# Mutating a nanobody against a SiaC family protein

The target is a SiaC family regulatory phosphoprotein domain-containing protein from Gammaproteobacteria, possibly just one domain of it. Its binding site combines helical surfaces with a short loop and mixes aromatic, polar and charged side chains.

Target sequence: MKFEKTQRTPLVELSPESCLIKGECYPENIAEWSGPVLESLKQTMVEADSEFKVDIELYYFNSSSAKFLFDFFEFLEGSSEEGKKIRINWRYRAEDDTMQEAGEDFQEDITACEFNLVIVEYPSEEQG

The binder is a 112-residue nanobody (VHH), whose binding loops are CDR1, CDR2 and CDR3.

Starting sequence: EVQLVESGGGLVQAGGSLRLSCVASGIEIEYRIMAWYRQPPGNERDWVATILFRRPKYADSVKGRFTVSRDNAKNTLYLQMNSLEPEDTATYYCWDRETDIWGQGTLVTVSS

The two are predicted to dock like this:
């Protein structure tokens, strides 16, 4: 399942083995965007094997999207407690202090899943 | 309309304590990135503290003395200031990153 990136919402790619969330997240109505995303995740998790990888690389998200992220992680923790081995990679650019601090805050809260803070580097990062 | 209203400033002796409040309306402060800044008399506005979701971050000059927190039920951001020094004398401002809205400020004067 794929939710295409928009100006205000990230790319979401789902398979029985993985979830990718990449981009920016500040939709005008978080419930309208996130409802189908969470529903698809739940369906995918029913089909998933014992292992599931989650990669999150956000460059911006607003406060309503933070609530979605907490709900998203709560679901993953529940799935892990039911026997899935879930690994979450919070990916952030080295210069992005805000995303680093957000990842550290989530990592402190999440105990039922492996939660990794992963620095990503892009050559020349389009400085021009 | 979004508004931030600071209160709790006043005159305090060096070594004393004050708690500042920033009451928000038009937004819910839960999960928001918010900050305290201060402007000493005749100087530029300086960063004091930021709260991200659950983790605060502090300027070196206030670490260990100041604590930022929020009460979601009261929609209020707090700055607890302990061990106040004359150099902490400033107008203190509350700021919401998402809206880029500032409060009007509350004056803190620390006398020696």

All structures and binding outcomes here come from computation, not measurement. Numbering runs sequentially along each chain rather than following an antibody scheme. Mutations are always in the binder, and target residues are identified as such. Each candidate is built from and compared with the reference, the best design so far.

## p.Tyr31Pro/p.Leu52Ile

Is p.Tyr31Pro/p.Leu52Ile likely to make the binder stickier toward the target?

Result: No, it is predicted to be less sticky. In the reference, Tyr31 in CDR1 rests against target Ala66, Lys67 and Phe70, and Leu52 in CDR2 against target Glu101. The candidate cannot be placed reliably. Proline removes an aromatic surface and constrains the backbone, while isoleucine branches closer to it; either could disturb the fit.

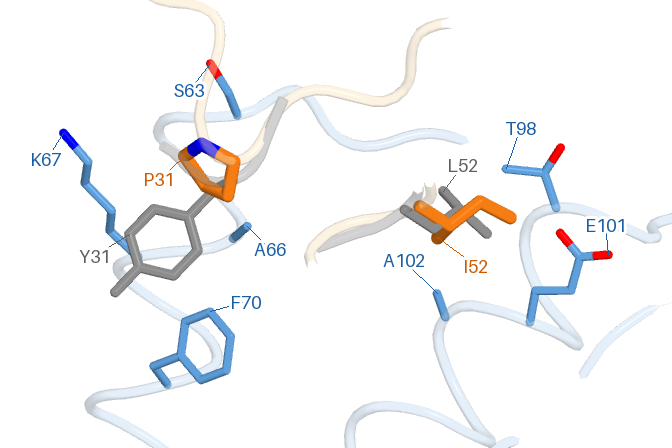
The p.Tyr31Pro/p.Leu52Ile sites, with old side chains gray, new ones orange, and target residues, including Lys67, Phe70 and Glu101, blue. Each close-up shows one of several predicted models, with close polar atoms joined by dashes; the discussion ignores those that don't recur across predictions.

## p.Arg32Lys

Is p.Arg32Lys favourable or unfavourable for binding?

Result: Neither; the prediction looks neutral. At this CDR1 position, lysine touches and hydrogen-bonds to target Ser63 just as arginine does. Both are long, positive hydrogen-bond donors, which may make them interchangeable here. The reference keeps arginine.

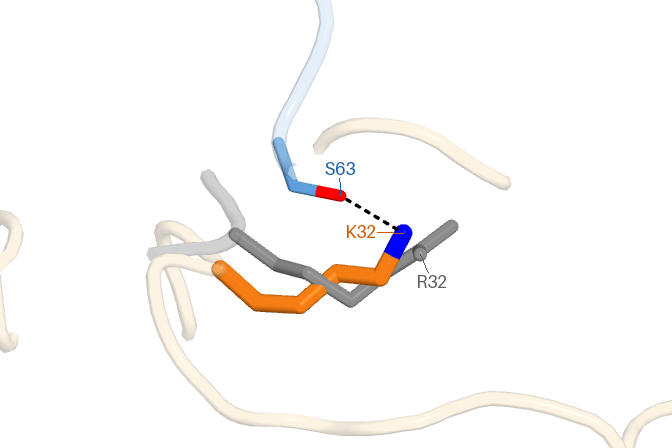
The p.Arg32Lys site beside target Ser63.

## p.Phe53Tyr/p.Arg54Ala

Does p.Phe53Tyr/p.Arg54Ala compromise recognition of the target?

Result: No, predicted recognition improves. In CDR2, Phe53 contacts target Phe61, Ala66, Ala102 and Asp105. Tyr53 keeps the first three, adds target Phe70 and Phe106, and makes a backbone hydrogen bond with target Asp105. Ala54 gives up arginine's salt bridge to target Asp109 but still touches it, and also gains packing and a backbone hydrogen bond with target Asp105.

Fuller aromatic packing and backbone bonding may outweigh the lost charge pair. Both mutations enter the reference.

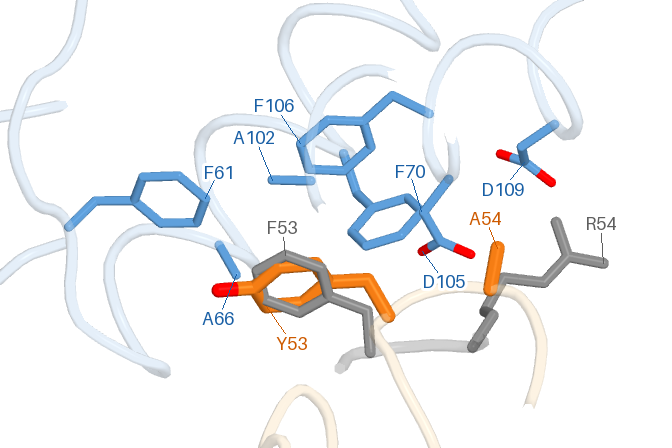
The p.Phe53Tyr/p.Arg54Ala sites with target Phe61, Phe70, Asp105, Phe106 and Asp109.

## p.Arg32Ser/p.Leu52Phe

Does p.Arg32Ser/p.Leu52Phe weaken or strengthen binding?

Result: It greatly weakens predicted binding. The reference's Arg32 hydrogen-bonds to target Ser63, and Leu52 now lies against target Asp105. No dependable binding arrangement emerges for the candidate. Serine may be too short to reach, or phenylalanine too bulky to fit.

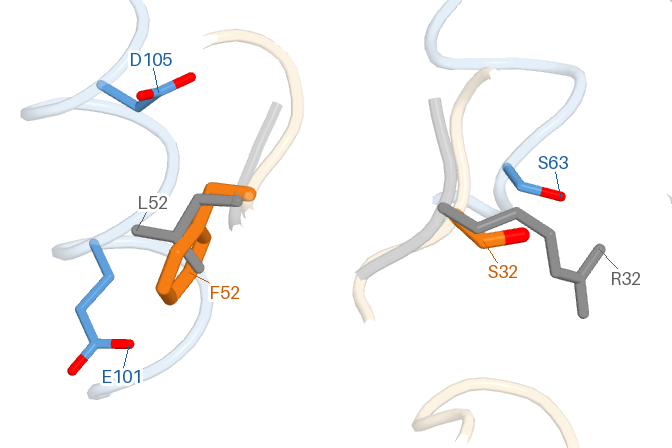
The p.Arg32Ser/p.Leu52Phe sites with target Ser63, Glu101 and Asp105.

## p.Glu28Asp

Could p.Glu28Asp boost the binder's predicted affinity?

Result: No, it is predicted to reduce binding. This CDR1 mutation keeps the negative charge and shortens the side chain by one carbon. Neither residue touches the target consistently, so contacts do not explain the loss. Glu28 stays.

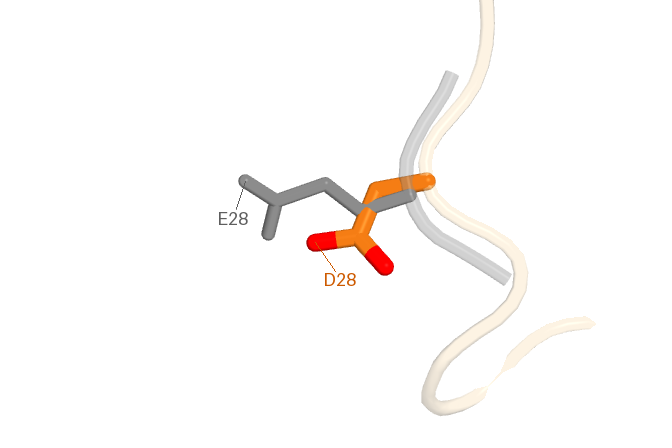
The p.Glu28Asp site, with no target residue close enough to draw.

## p.Tyr31Ser/p.Arg97His

Could p.Tyr31Ser/p.Arg97His give the binder a tighter hold?

Result: No, the predicted hold is far looser, and the binder's placement is uncertain. Serine lacks the ring that Tyr31 lays against target Ala66, Lys67 and Phe70. In CDR3, Arg97 forms a salt bridge with target Glu101, which a shorter, mostly neutral histidine would struggle to maintain. Either loss could matter.

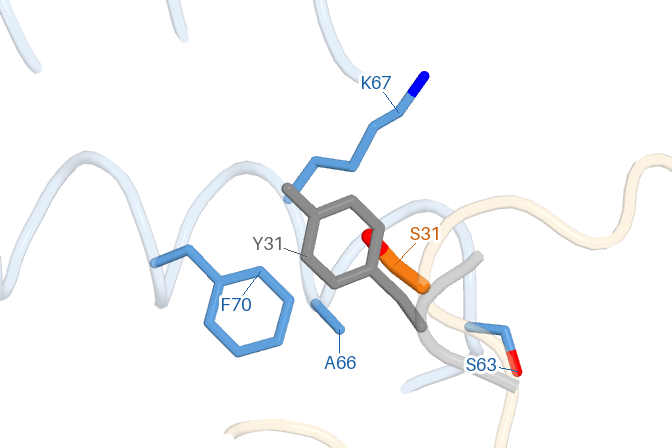
The p.Tyr31Ser site with target Ser63, Ala66, Lys67 and Phe70.

## p.Ile33Val

Is p.Ile33Val likely to make the binder stickier?

Result: Yes, it is expected to be stickier. Neither residue at this CDR1 position makes lasting target contact, and neighbouring Arg32 even loses its hydrogen bond to target Ser63. The contacts leave the gain unexplained, though the smaller valine might let the loops settle differently. Val33 joins the reference.

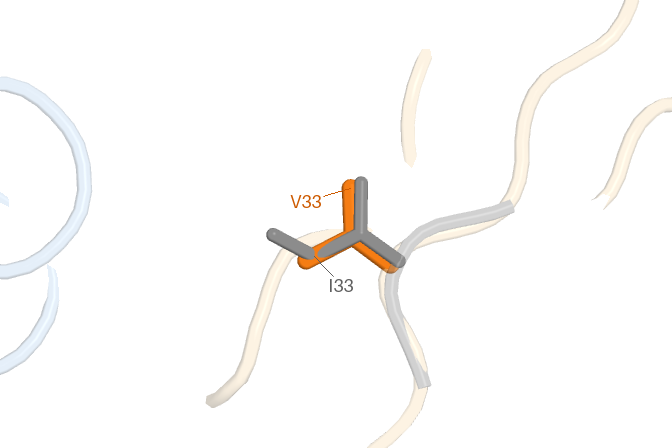
The p.Ile33Val site, with no target residue within drawing range.

## p.Tyr53Phe

Is p.Tyr53Phe favourable or unfavourable for binding?

Result: Unfavourable, according to the prediction. Phenylalanine retains tyrosine's packing with target Phe61, Ala66, Phe70, Ala102 and Phe106, and the backbone hydrogen bond with target Asp105. Elsewhere, binder Glu98 stops packing against target Asn62. This single reversal suggests that the tyrosine hydroxyl helps, although the contacts at position 53 do not show how. Tyr53 stays.

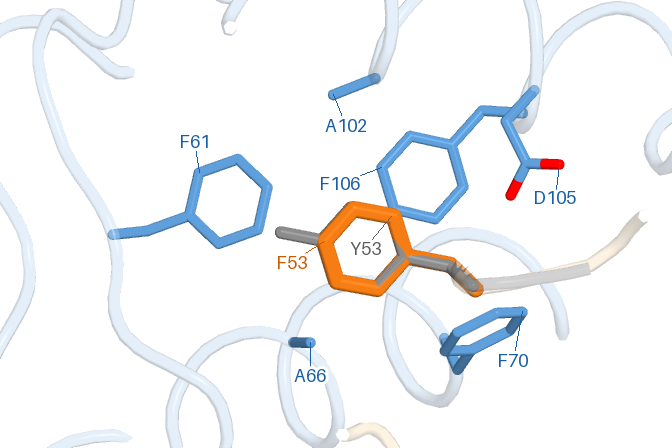
The p.Tyr53Phe site with target Phe61, Phe70, Asp105 and Phe106.

## p.Tyr31Val/p.Arg32His

Does p.Tyr31Val/p.Arg32His compromise recognition?

Result: Yes, predicted recognition is severely compromised, with no trustworthy placement. In the reference, Tyr31 leans on target Lys67 and Phe70, while Arg32 only grazes target Ser63. Losing the large ring is the more obvious suspect, but histidine's contribution cannot be separated out.

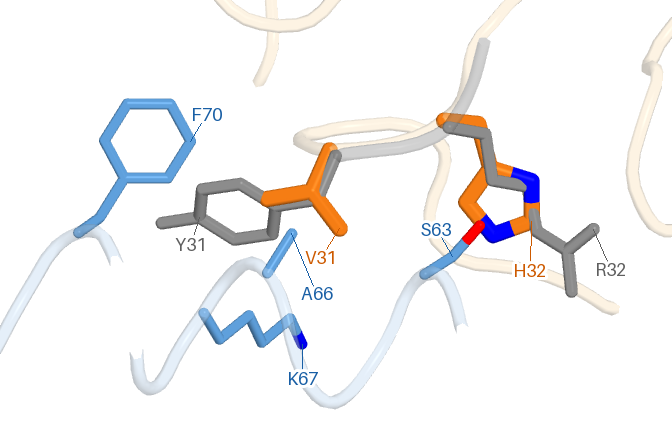
The p.Tyr31Val/p.Arg32His sites with target Ser63, Lys67 and Phe70.

## p.Tyr31Leu/p.Tyr53Leu

Does p.Tyr31Leu/p.Tyr53Leu weaken or strengthen binding?

Result: It sharply weakens predicted binding, leaving the complex poorly defined. Both tyrosines contact target Phe70, and Tyr53 also meets target Phe61 and Phe106. Leucine is hydrophobic but lacks a flat face and a hydroxyl, so hydrophobicity alone seems insufficient at one or both positions.

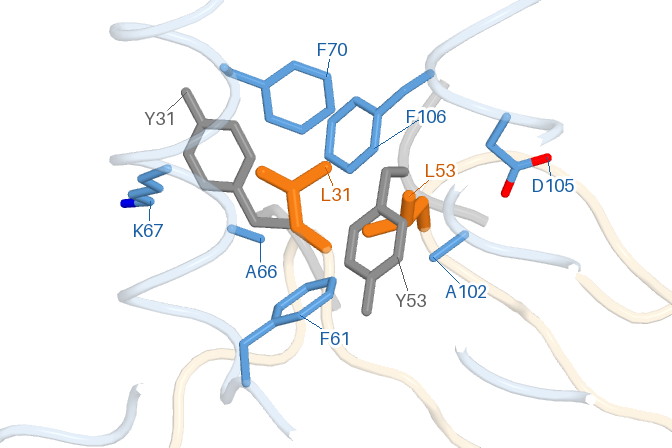
The p.Tyr31Leu/p.Tyr53Leu sites with target Phe61, Lys67, Phe70 and Phe106.

## p.Leu52Gly/p.Glu98Met

Could p.Leu52Gly/p.Glu98Met boost the binder's predicted affinity?

Result: No, it is expected to reduce binding greatly, and no convincing complex forms in the model. Glycine removes the side chain that lies against target Glu101 and Asp105. In CDR3, Glu98 touches target Asn62 and hydrogen-bonds to target Ser63, including its backbone. Methionine is a poor hydrogen-bond acceptor, so the pair probably removes both packing and polar anchoring.

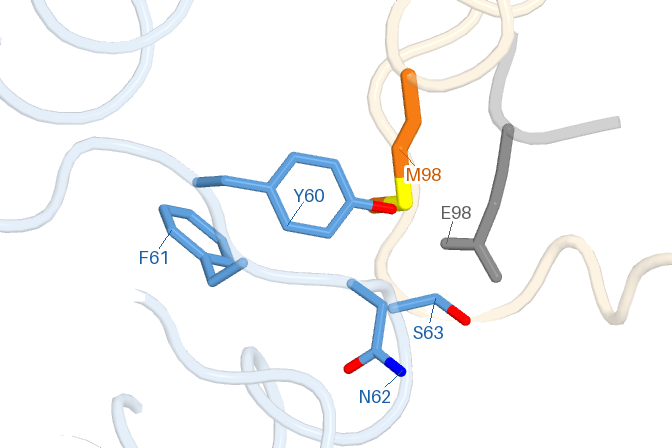
The p.Glu98Met site with target Tyr60, Phe61, Asn62 and Ser63.

## p.Tyr53Asp/p.Ala54Val

Could p.Tyr53Asp/p.Ala54Val give the binder a tighter hold?

Result: No, a much looser hold is expected, and the binding geometry is unresolved. Aspartate would put a negative charge where Tyr53 sits among the target's phenylalanines, close to acidic target Asp105. Valine could also crowd the spot where Ala54 touches target Asp109 and makes a backbone hydrogen bond with target Asp105.

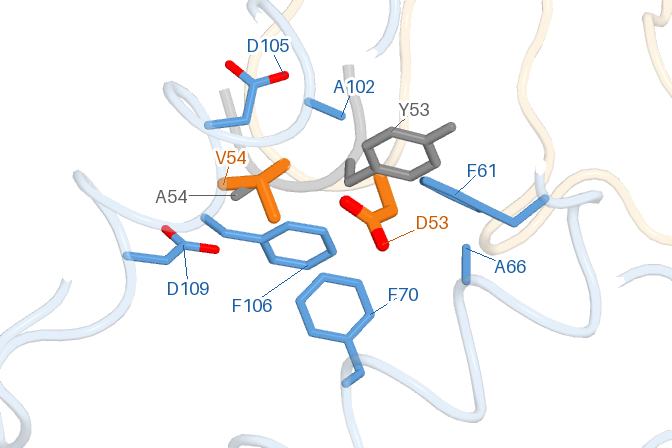
The p.Tyr53Asp/p.Ala54Val sites with target Phe61, Asp105, Phe106 and Asp109.

## p.Tyr53His/p.Arg55Leu

Is p.Tyr53His/p.Arg55Leu likely to make the binder stickier?

Result: No, predicted binding is about the same. His53 keeps tyrosine's contacts except target Ala102. Further along CDR2, Leu55 loses arginine's salt bridge with target Glu108 but still touches it, and the backbone hydrogen bonds with target Asp105 persist. Arg32 regains its bond to target Ser63, and Ala54 reaches target Phe70.

A polar aromatic ring thus seems acceptable at 53, although the two mutations may offset each other. Neither is kept.

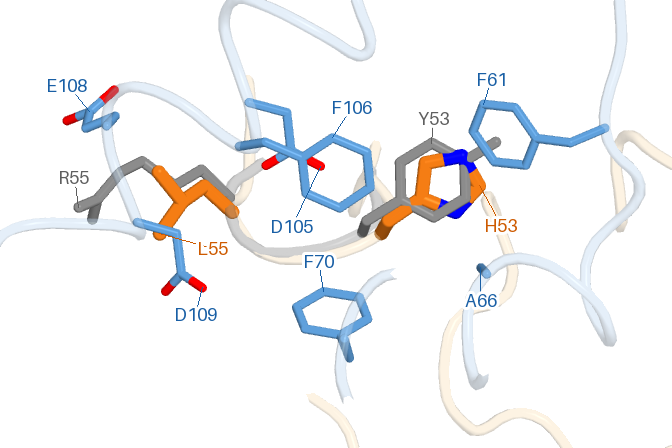
The p.Tyr53His/p.Arg55Leu sites with target Phe70, Asp105, Phe106 and Glu108.

## p.Arg32Gln/p.Tyr53Asn

Is p.Arg32Gln/p.Tyr53Asn favourable or unfavourable for binding?

Result: Strongly unfavourable in the prediction, which cannot settle on a placement. Arg32 has only a glancing contact with target Ser63 to lose, whereas Tyr53 spans the target's hydrophobic patch. Asparagine is polar like histidine but has no ring, making lost packing a plausible cause. Glutamine may also contribute.

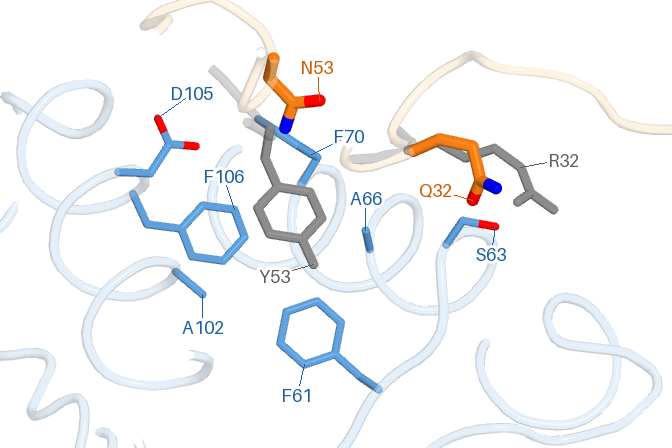
The p.Arg32Gln/p.Tyr53Asn variant laid onto the reference's pose, with target Phe61, Ser63, Phe70 and Phe106.

## p.Tyr31Val/p.Leu52Arg

Does p.Tyr31Val/p.Leu52Arg compromise recognition?

Result: Yes, modelled recognition suffers badly, and the binder shifts. Position 31 leaves target Lys67 and Phe70 for target Phe61, Asn62 and Ser63. Where Leu52 touches target Glu101 and Asp105, Arg52 instead forms salt bridges with target Asp105, Glu108 and Asp109. Glu30 gains a hydrogen bond to the target Ser63 backbone, and Ala54 meets target Phe106.

Tyr53, however, loses target Ala66, Phe70 and Phe106 while picking up target Glu101. The new charge pairs apparently cannot compensate for displaced aromatic packing.

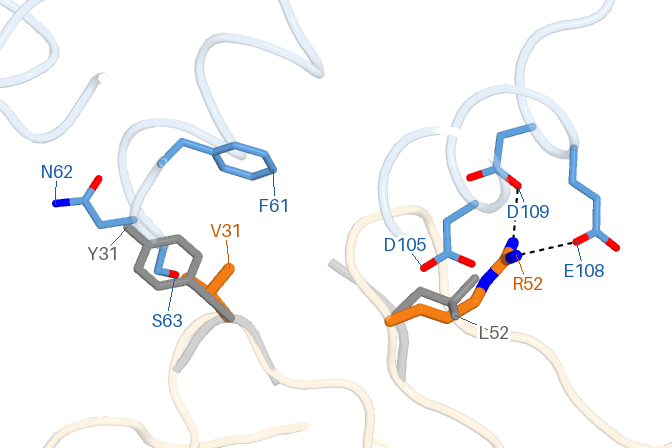
The p.Tyr31Val/p.Leu52Arg sites, with the old binder laid onto the new pose, near target Phe61, Asp105, Glu108 and Asp109.

## p.Tyr31Met/p.Tyr53Leu

Does p.Tyr31Met/p.Tyr53Leu weaken or strengthen binding?

Result: It is predicted to weaken binding substantially, with no reliable orientation on the target. Flexible methionine could in principle follow target Lys67 and Phe70 as Tyr31 does, but it does not rescue a design carrying Leu53. Removing both rings again appears costly.

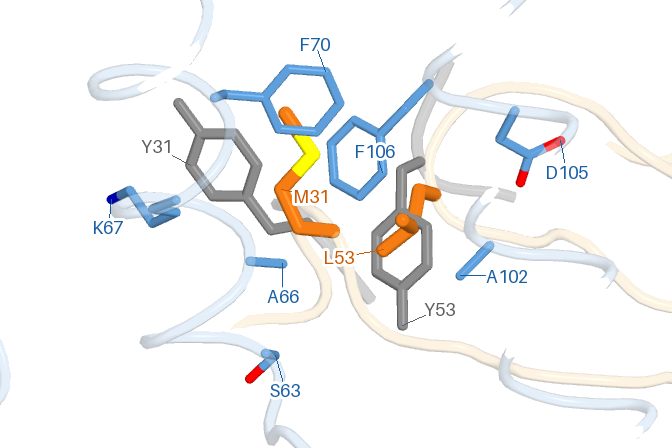
The p.Tyr31Met/p.Tyr53Leu sites with target Ala66, Lys67, Phe70 and Phe106.

## p.Tyr31Phe/p.Tyr53Arg

Could p.Tyr31Phe/p.Tyr53Arg boost the binder's predicted affinity?

Result: No, computed binding falls steeply, and the binder's position is in doubt. Phenylalanine preserves the ring that faces target Lys67 and Phe70, so suspicion falls more on arginine, which would bring charge into Tyr53's hydrophobic surroundings. A role for the Tyr31 hydroxyl remains possible.

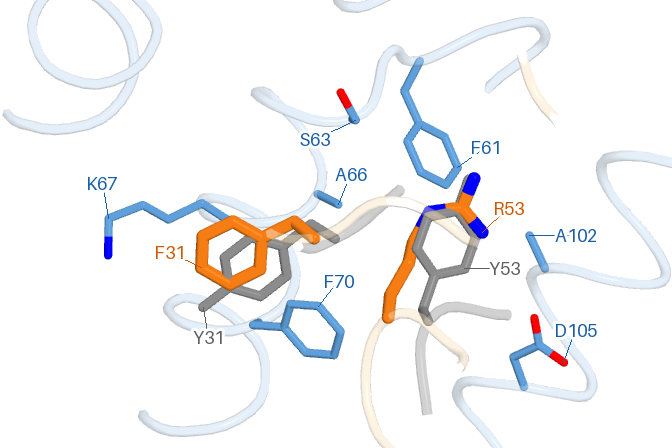
The p.Tyr31Phe/p.Tyr53Arg sites with target Phe61, Lys67, Phe70 and Asp105.

## p.Arg55Gly/p.Pro56Thr

Could p.Arg55Gly/p.Pro56Thr give the binder a tighter hold?

Result: Yes, a tighter hold is predicted. Gly55 gives up arginine's packing and salt bridge with target Glu108 but keeps the backbone hydrogen bond with target Asp105. Neither Pro56 nor Thr56 steadily contacts the target, while Ala54 gains target Phe70. Both mutations free the CDR2 backbone, which may let it seat better, though neither is tested alone. Both enter the reference.

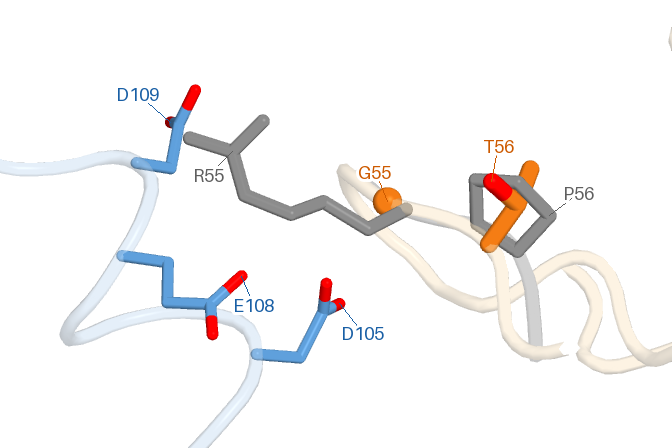
The p.Arg55Gly/p.Pro56Thr sites with target Asp105, Glu108 and Asp109.

## p.Leu52Lys/p.Arg97Leu

Is p.Leu52Lys/p.Arg97Leu likely to make the binder stickier?

Result: No, it is predicted to be far less sticky, with no credible bound arrangement. Leucine cannot reproduce Arg97's salt bridge with target Glu101. Lysine at 52 looks complementary to target Glu101 and Asp105, but may not pack against them as leucine does. The reference stands.

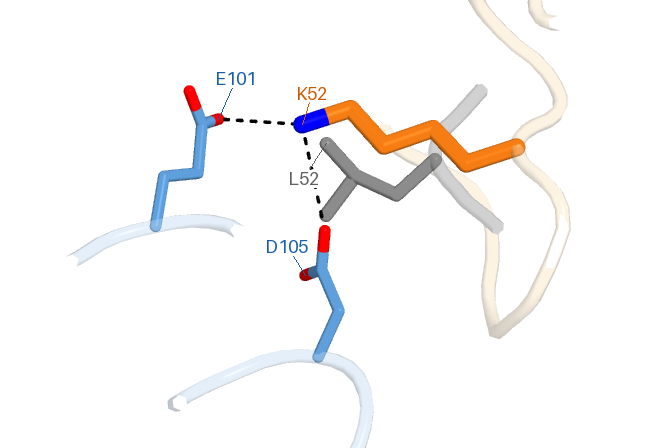
The p.Leu52Lys site with target Glu101 and Asp105.

## The resulting design

The best design carries p.Ile33Val/p.Phe53Tyr/p.Arg54Ala/p.Arg55Gly/p.Pro56Thr. Its predicted binding is far better than the starting design's, and its interface is modelled with confidence.

Final sequence: EVQLVESGGGLVQAGGSLRLSCVASGIEIEYRVMAWYRQPPGNERDWVATILYAGTKYADSVKGRFTVSRDNAKNTLYLQMNSLEPEDTATYYCWDRETDIWGQGTLVTVSS

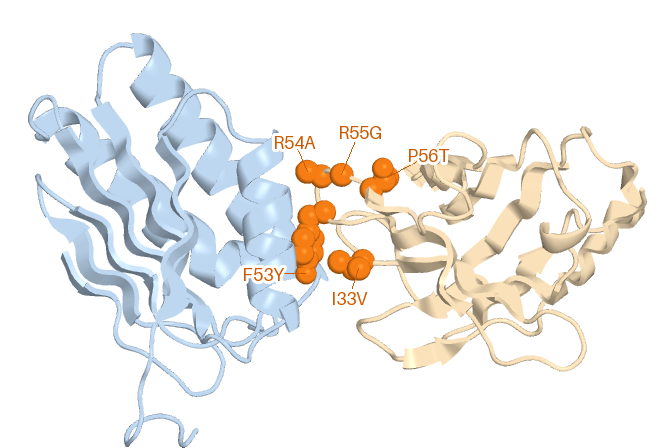
The whole final complex, with the target pale blue, the binder pale orange and side chains that differ from the start shown as orange spheres.

## What this target wants from a binder

The predictions favour tyrosine at binder position 53, packed against target Phe61, Ala66, Phe70, Ala102 and Phe106. Phenylalanine does less well, and histidine holds level when paired with Leu55. They also favour retaining Tyr31 against target Lys67 and Phe70, and Leu52 against target Glu101 and Asp105, although neither is mutated alone.

Small residues, Ala54 and Gly55, suit the stretch where positions 53 to 55 make backbone hydrogen bonds with target Asp105. Around this core, the favoured design keeps positive Lys57 and Arg97 paired with target Glu101, and the hydrogen-bond acceptor Glu98 at target Asn62 and Ser63. Away from direct contact, it has Glu28, Val33 and Thr56, the last tested only with Gly55.

The predictions argue against non-aromatic residues at 53, and against combinations that replace Tyr31, Leu52, Arg97 or Glu98. They also discourage chasing every acidic target residue: two improvements each shed a salt bridge, while the candidate that adds salt bridges at position 52 loses aromatic packing and fares far worse.